# Exploring a nanobody against an acyl carrier protein

Our target is a polyketide biosynthesis acyl carrier protein from Actinomycetes.

Here is its sequence: MSTAATRPARPAPTSESAHMTKEKTFTLIVDAVREILPELADHDFGETDTLDGLGANSMDRAEIVMTVLEEMDLDIPLVDTHGPRNLGELAQHLSDTAAVKAG

And here is the starting nanobody, numbered sequentially along its chain: EVQLVESGGGLVQPGGSLTLSCAASGFTSSPILMAWYRQAPGKKRELVAGVLFGGRARYMDSVKGRFTISRDNAKNSVYLQMNSLRAEDTAVYYCAALQEGPSGDWVDYWGQGTLVTVSS

Here is the predicted structure of the unmutated complex.
């Protein structure tokens, strides 16, 4: 008697107690945005929000990202953070980068 | 035309000091960030220190307390005071500036580099 093979679940990112998840990174980003742009204190942030769309100028964006890198103790150049276009992509990029450096 | 010109590199003994200078020209507005990076032979380029237009600075852990970054926004110049130099500080040091490009993305600009050698 044969049974159908069960496909394994897609691997979740390996979790170790030392590195930041995307969700924690997103929270750090939101906290930095509220610090730098206090008019957004009551904004409900989503992953598709963009820093430009939230009213951040280039100085604001640099302040926000530098704050997040400091909180993550992540020593990468700011220019390496410029690819993501929204908060979700930024959170994913920074969390992925932190996981690589922890390995 | 944006140009970054470094100066101040050289040979120094361990425990010595050097000041690196970088003059930026050609910007239509002050750079968002000015920074120093370094690259030792066989290693990836790494951020040493950066300073935002407003004066907020960040340092890599191994240089905290020994290096000080500063900028003069009127001259678009950035400086790195390096004290208590160690052999592991030997590298080519690059001045970098970050500015917003026409499409709203960040654009980085780099100098040619200045060699710092810390050797007995």
């Amino acid at each position: 008697m044969s049974t159908a093979a069960t496909r394994p679940a897609r691997p979740a990112p390996t979790s170790e107690s030392a590195h930041m998840t995307k969700e924690k990174t997103f929270t750090l980003i939101v906290d930095a945005v509220r610090e730098i742009l206090p008019e957004l204190a009551d904004h409900d942030f989503g992953e598709t929000d963009t820093l430009d769309g939230l009213g951040a100028n280039s100085m604001d964006r640099a302040e926000i990202v530098m704050t997040v890198l400091e909180e993550m103790d992540l020593d990468i150049p700011l220019v390496d953070t410029h690819g993501p276009r929204n908060l979700g992509e930024l959170a994913q990029h920074l969390s992925d980068t932190a996981a690589v450096k922890a390995g | 035309e944006v140009q970054l010109v470094e100066s101040g590199g050289g040979l120094v003994q361990p425990g010595g000091s050097l000041t690196l200078s970088c003059a930026a020209s050609g910007f239509t507005s002050s750079p968002i960030l000015m920074a120093w990076y370094r690259q030792a032979p066989g290693k990836k380029r790494e951020l040493v220190a950066g300073v935002l237009f407003g004066g907020r600075a960040r340092y890599m852990d191994s240089v905290k307390g020994r290096f000080t970054i500063s900028r003069d926004n009127a001259k678009n110049s950035v400086y790195l005071q390096m004290n208590s130099l160690r052999a592991e500080d030997t590298a080519v040091y690059y001045c970098a500036a970050l500015q917003e490009g026409p499409s709203g993305d960040w654009v980085d600009y780099w100098g040619q580099g200045t060699l710092v050698t810390v050797s007995s």

Every structure and outcome we discuss is a computed prediction, and none comes from an assay.

## Leu33Met/Phe53Leu/Trp106Ser

When you put Leu33Met/Phe53Leu/Trp106Ser into the binder, predicted affinity for the target falls. Each of the nanobody's binding loops is affected. Beforehand, Leu33 in CDR1 rests against the target's Leu78, Phe53 in CDR2 against its Met59, and Trp106 in CDR3 against its Arg61, Ala62, Leu78 and His82. Afterward, the binder cannot be placed reliably on the target. Trading a large indole ring for serine is the most drastic change, but this variant cannot separate the replacements. The starting sequence remains our working design.

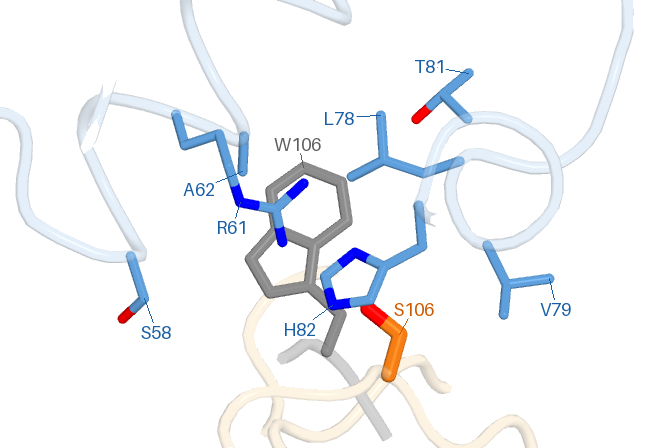
Trp106Ser is shown with the old side chain gray, the new one orange and target residues blue, including Arg61, Ala62, Leu78 and His82. Dashes in these pictures mark polar contacts in a single prediction; the text goes by what most predictions agree on, which may be fewer bonds.

## Trp106Ile

Trp106Ile renders the binder less potent at binding the target, according to the prediction. Again there is no dependable arrangement of the complex, and this time a single position is responsible. Isoleucine is hydrophobic, so greasiness alone seems insufficient. Probably it takes a broad, flat ring to span the target from Arg61 and Ala62 to Leu78 and His82. We keep tryptophan.

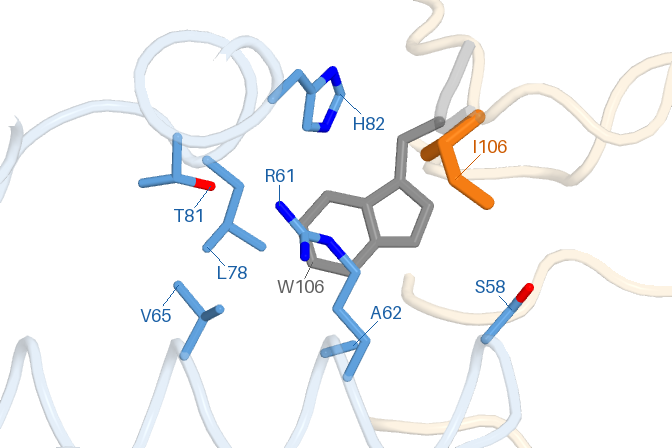
Trp106Ile appears among target residues including Arg61, Ala62, Val65, Leu78 and His82.

## Arg56Lys

Under Arg56Lys, the modelled interface becomes neither noticeably stronger nor weaker. Arg56, in CDR2, forms salt bridges with the target's Glu63 and Glu70, lies against Met66 and Thr67, and hydrogen bonds to Thr67. Lysine retains the Met66 contact and the hydrogen bond but gives up the salt bridges. Those bridges apparently add little here, perhaps because water competes well for exposed charges. We stay with arginine.

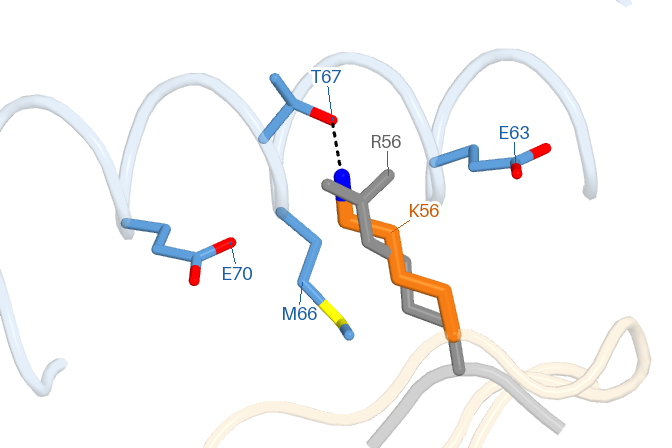
Arg56Lys is drawn beside the target's Glu63, Met66, Thr67 and Glu70.

## Gly104Arg

If we make Gly104Arg, the binder is predicted to bind about equally well. This CDR3 glycine only grazes the target's Arg61. Arginine makes a salt bridge to the target's Asp52 and a backbone hydrogen bond to Arg61, while the binder's Arg56 loses its packing against Thr67. Notice that new polar contacts need not bring a net gain. The replacement is set aside.

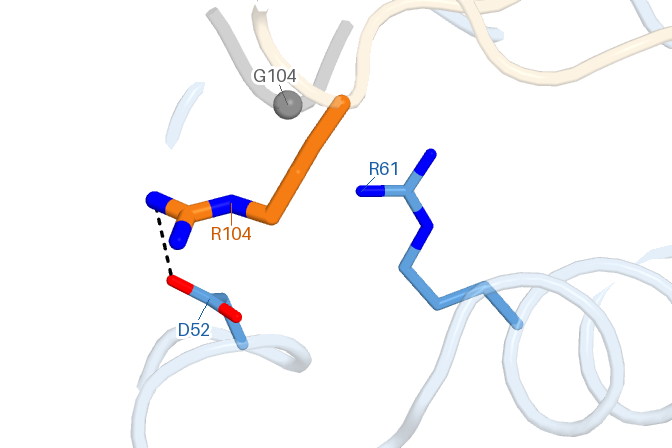
Gly104Arg is shown with the target's Asp52 and Arg61.

## Asp105Glu

Asp105Glu is expected to leave the strength of the complex essentially unchanged. Asp105, also in CDR3, has no lasting contact with the target. Glutamate carries the same charge one carbon farther out and just brushes the target's His82, which is probably too little to matter. Aspartate stays.

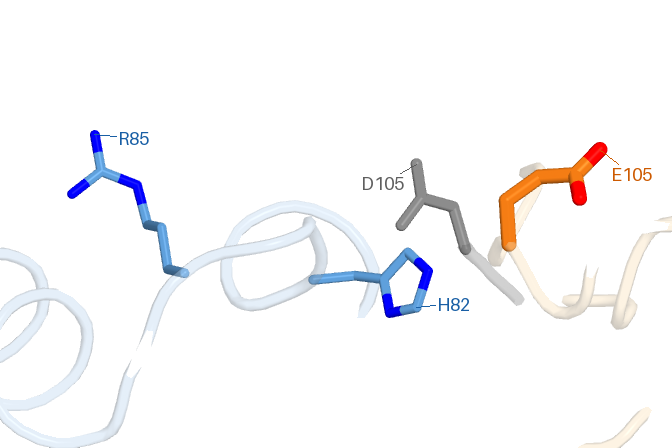
Asp105Glu appears with the target's His82 and Arg85.

## Arg58Lys

In the model, Arg58Lys leaves the binder about as sticky toward the target as before. Arg58, in CDR2, lies along the target's Met66, Leu69 and Glu70 and hydrogen bonds to the backbone of Leu69 and Leu74. Lysine preserves the packing without those bonds. That suggests the hydrocarbon stem is the useful part of this side chain. The working design is unchanged.

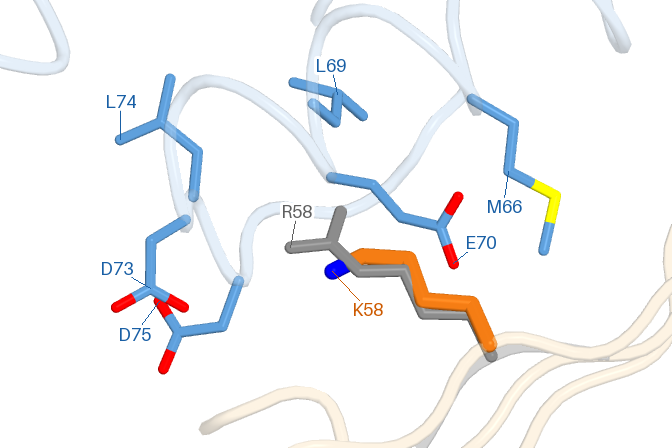
Arg58Lys is drawn with target residues including Met66, Leu69, Glu70 and Leu74.

## Leu52Lys/Arg58Gly/Asp108Asn

When you put in Leu52Lys/Arg58Gly/Asp108Asn, computed affinity falls steeply. In the working design, Leu52 of CDR2 nestles against the target's Ala62, Glu63 and Met66, Arg58 lies farther along that helix, and Asp108 of CDR3 meets the target's Val79. The variant has no trustworthy bound structure to inspect. Lysine may bring a charge into a sheltered spot, and glycine removes an entire packing side chain, but we cannot assign the loss to any one replacement. None is carried forward.

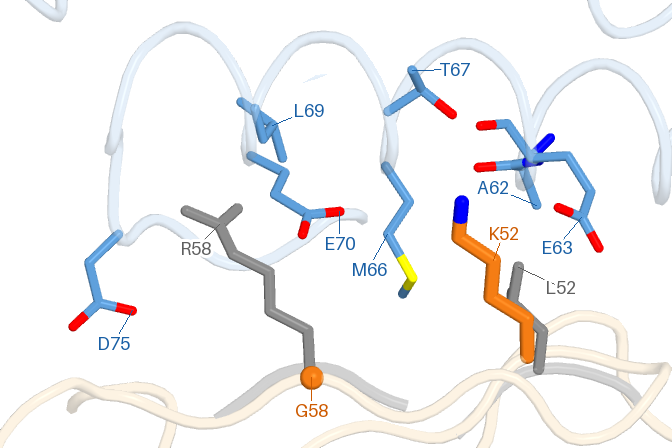
Arg58Gly and Leu52Lys are laid onto the earlier design's pose, near target residues including Ala62, Glu63, Met66, Leu69 and Glu70.

## Phe53Ser

Phe53Ser renders the binder neither clearly more nor less potent in predicted binding. The phenyl ring leans on the target's Met59, which serine hardly reaches. Meanwhile the binder's Leu52 picks up contact with Met59, and its Arg56 settles against the target's Glu63. These neighbors may compensate for the missing ring. We retain phenylalanine.

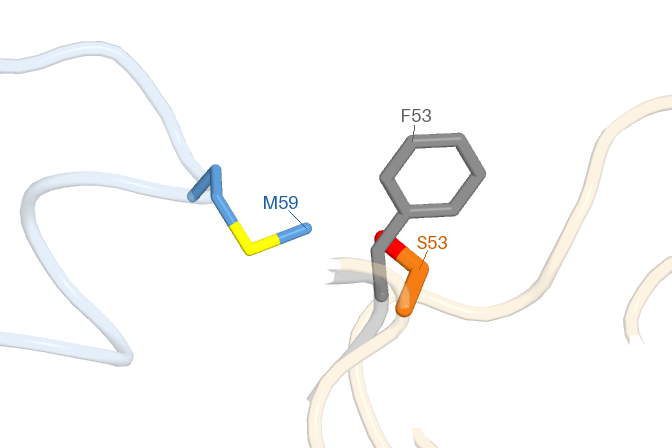
Phe53Ser is shown next to the target's Met59.

## Ser29Phe

Under Ser29Phe, the computed interface stays about as strong as it was. Neither serine nor phenylalanine at this CDR1 position holds any consistent contact with the target. A large hydrophobic group presumably offers nothing when it has no partner surface to cover, and serine remains.

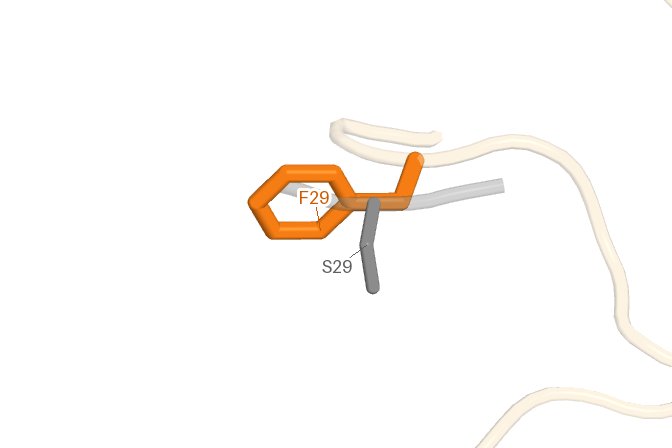
Ser29Phe is shown with no target residue close enough to be drawn.

## Arg58Met

If we make Arg58Met, the binder is predicted to bind the target far better. Methionine keeps the packing against the target's Met66, Leu69 and Glu70 and loses arginine's hydrogen bonds to the backbone.

Now consider what happens around it. In the binder's framework, Glu46 comes against the target's Asp75, and Leu47 forms a backbone-to-backbone hydrogen bond with that same residue. The binder's Arg56 gains a salt bridge to the target's Glu35 and stops packing against Thr67, while its Leu98 loses contact with the target's Val79.

Lysine also gave up arginine's hydrogen bonds, without benefit. The likely difference is that methionine is uncharged, so it is easier to bury and may let the framework settle closer. This variant becomes the working design.

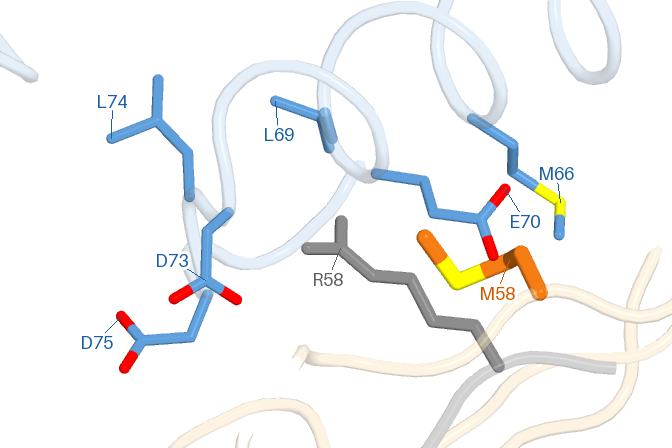
Arg58Met appears with target residues including Met66, Leu69, Glu70 and Asp75.

## Arg56Lys alongside Met58

Arg56Lys, in this new setting, is expected to leave the complex about as stable as before. Arginine here makes salt bridges to the target's Glu35 and Glu63. Lysine keeps the Glu63 bridge and the hydrogen bond to Thr67, loses Glu35, and adds packing against Met66. It looks like an even trade, and the working design keeps arginine.

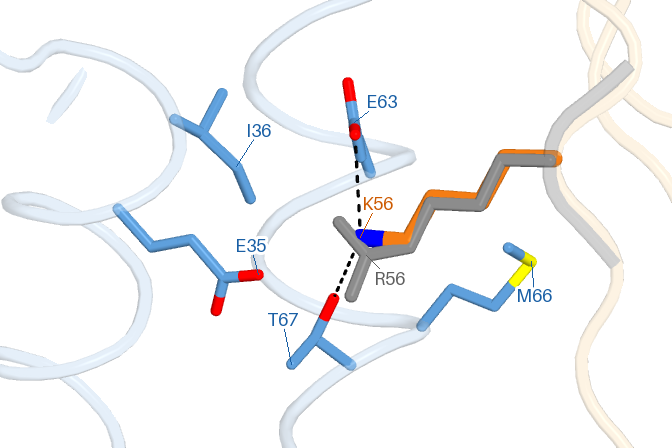
Arg56Lys is drawn with the target's Glu35, Ile36, Glu63, Met66 and Thr67.

## Tyr59Leu

In the prediction, Tyr59Leu renders the binder less sticky toward the target. This CDR2 residue hydrogen bonds through its backbone to the target's Glu70, and leucine does so too. The binder even gains packing, with Leu47 on the target's Met66 and Met60 on its Glu70. So the contacts do not explain the loss. The tyrosine ring might support the nanobody's own structure, and we keep it.

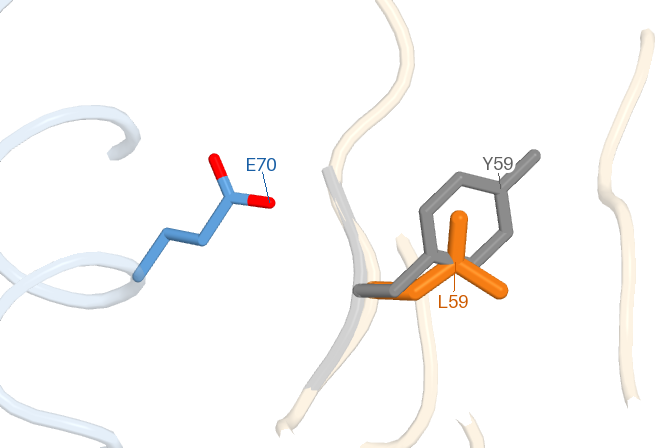
Tyr59Leu is shown beside the target's Glu70.

## Phe53Tyr

When you put Phe53Tyr into the binder, predicted affinity holds roughly steady. Either ring rests on the target's Met59, so the added hydroxyl seems to be tolerated without contributing much. Elsewhere, the binder's Trp106 loses its contact with the target's His82. We do not adopt this variant.

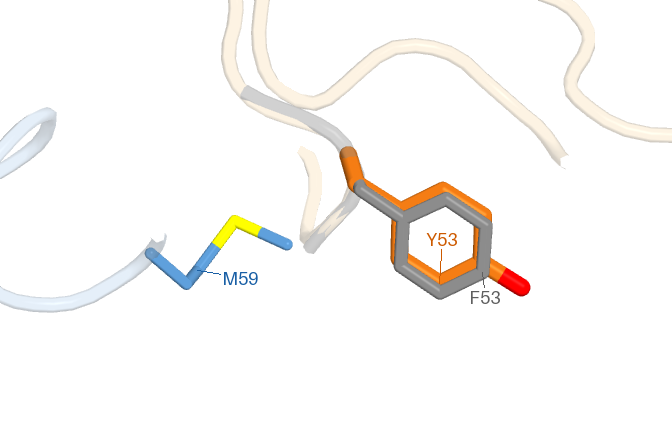
Phe53Tyr appears next to the target's Met59.

## Leu33Phe

Leu33Phe renders the binder more potent at binding the target, as modelled. Both side chains reach from CDR1 to the target's Met66 and Leu78, and the binder's Arg56 now touches Met66 as well. Since position 33 keeps the same partners, a plausible reading is that the larger ring fills the space against this hydrophobic patch more completely. Phe33 joins Met58 in the working design.

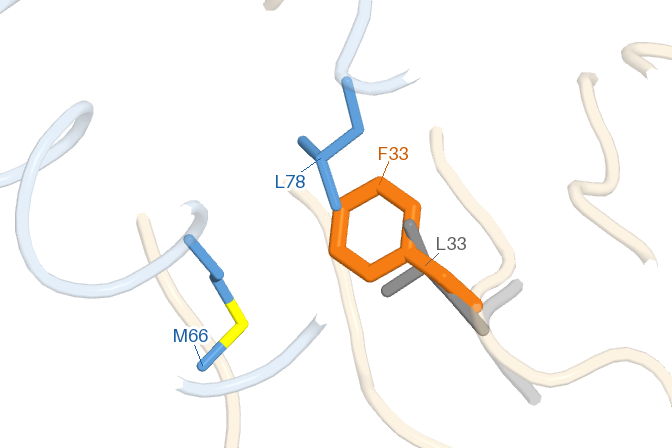
Leu33Phe is drawn with the target's Met66 and Leu78.

## Asp105Pro

Under Asp105Pro, the predicted interface becomes weaker. Aspartate and proline both merely skim the target's His82, so direct contact gives us no explanation. Glutamate was tolerated here earlier, whereas proline restricts the backbone and removes both its amide hydrogen and the negative charge. Any of those changes could disturb the loop beside the binder's Trp106. We keep aspartate.

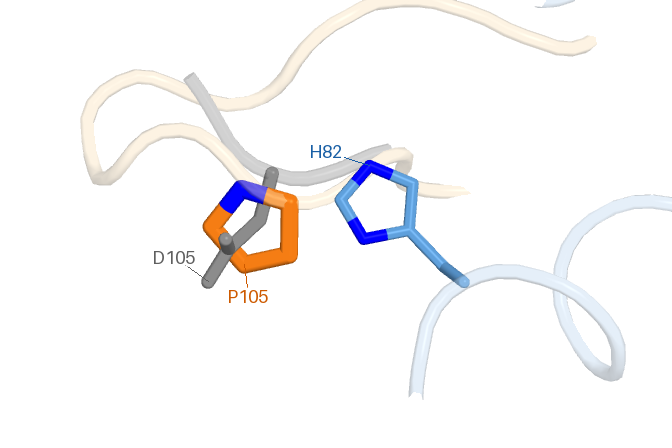
Asp105Pro is shown near the target's His82.

## Gly104Ala

If we make Gly104Ala, the binder is computed to bind worse. Either residue makes only glancing contact with the target's Arg61 and His82, and the binder's Glu100 actually gains a hydrogen bond to the target's Ser58. The contacts leave this result unexplained. Nor can we say that only glycine fits, because arginine was tolerated in the starting design. Glycine stays.

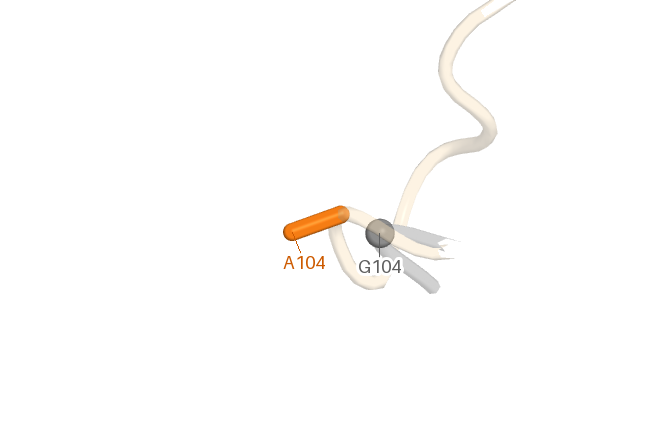
Gly104Ala is shown without target residues, as none is near enough to be drawn.

## Phe53Ser alongside Phe33 and Met58

Phe53Ser is expected, once again, to leave the strength of the complex much the same. Serine gives up most of the ring's contact with the target's Met59. Seeing this in two different settings suggests that the contact contributes little. The working design stays as it is.

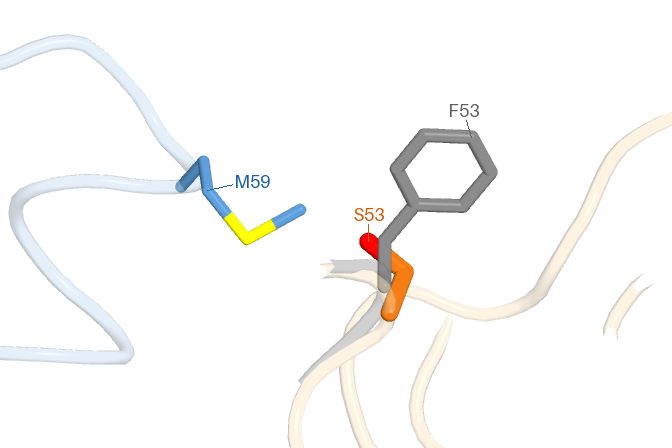
Phe53Ser is drawn beside the target's Met59.

## Phe53Tyr/Arg56Lys/Gly101Asp

In the model, Phe53Tyr/Arg56Lys/Gly101Asp renders the binder stickier toward the target. Tyr53 still leans on the target's Met59. Lys56 keeps the packing against Glu63 and Met66 and the salt bridge to Glu63, but loses the Glu35 bridge and the Thr67 hydrogen bond. Position 101, in CDR3, has no persistent target contact before or after, although its neighbor Glu100 gains a hydrogen bond to the target's Ser58.

It is tempting to credit Asp101, since the other replacements were neutral separately. But those comparisons used earlier designs, and Gly101Asp never appears alone. The Ser58 bond also accompanied Gly104Ala, which fared worse. The gain belongs to the combination, and we carry it all forward.

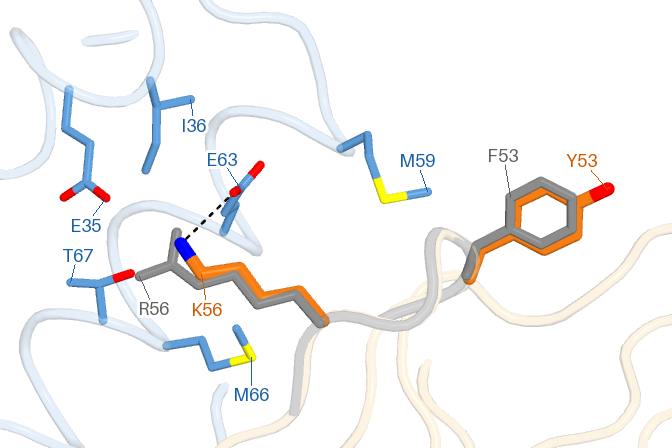
Arg56Lys and Phe53Tyr appear with target residues including Glu35, Met59, Glu63, Met66 and Thr67.

## Leu33Phe/Phe53Tyr/Arg56Lys/Arg58Met/Gly101Asp

These replacements together give our best design, which has a confidently modelled interface and is predicted to bind far better than the starting nanobody.

Here is its sequence: EVQLVESGGGLVQPGGSLTLSCAASGFTSSPIFMAWYRQAPGKKRELVAGVLYGGKAMYMDSVKGRFTISRDNAKNSVYLQMNSLRAEDTAVYYCAALQEDPSGDWVDYWGQGTLVTVSS

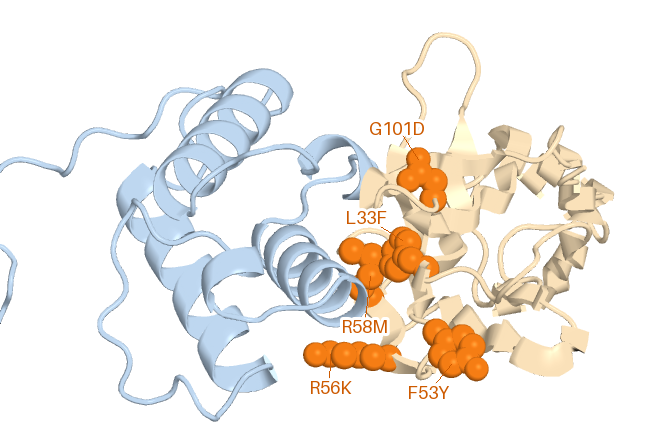
The whole final complex is shown with the target pale blue, the binder pale orange and the side chains that differ from the start as orange spheres.

So what does this target want? The predictions favor hydrophobic coverage of its helical surface around Ala62, Met66 and Leu78. On the binder, that means a broad tryptophan ring at 106, phenylalanine in preference to leucine at 33, and uncharged methionine in preference to arginine or lysine at 58. Leu52 sits in the same patch, though its contribution is never isolated.

Around that core, either arginine or lysine serves at binder position 56, facing the target's acidic Glu63, and the framework meets the target's loop from Asp73 to Asp75. Binder position 53 accepts an aromatic ring or serine, with Tyr53, Lys56 and Asp101 favored as a set.

The predictions argue against shrinking the binder's Trp106, and against combining Lys52, Gly58 and Asn108. They also disfavor leucine at 59, alanine at 104 and proline at 105, so take care even where a side chain has little contact with the target.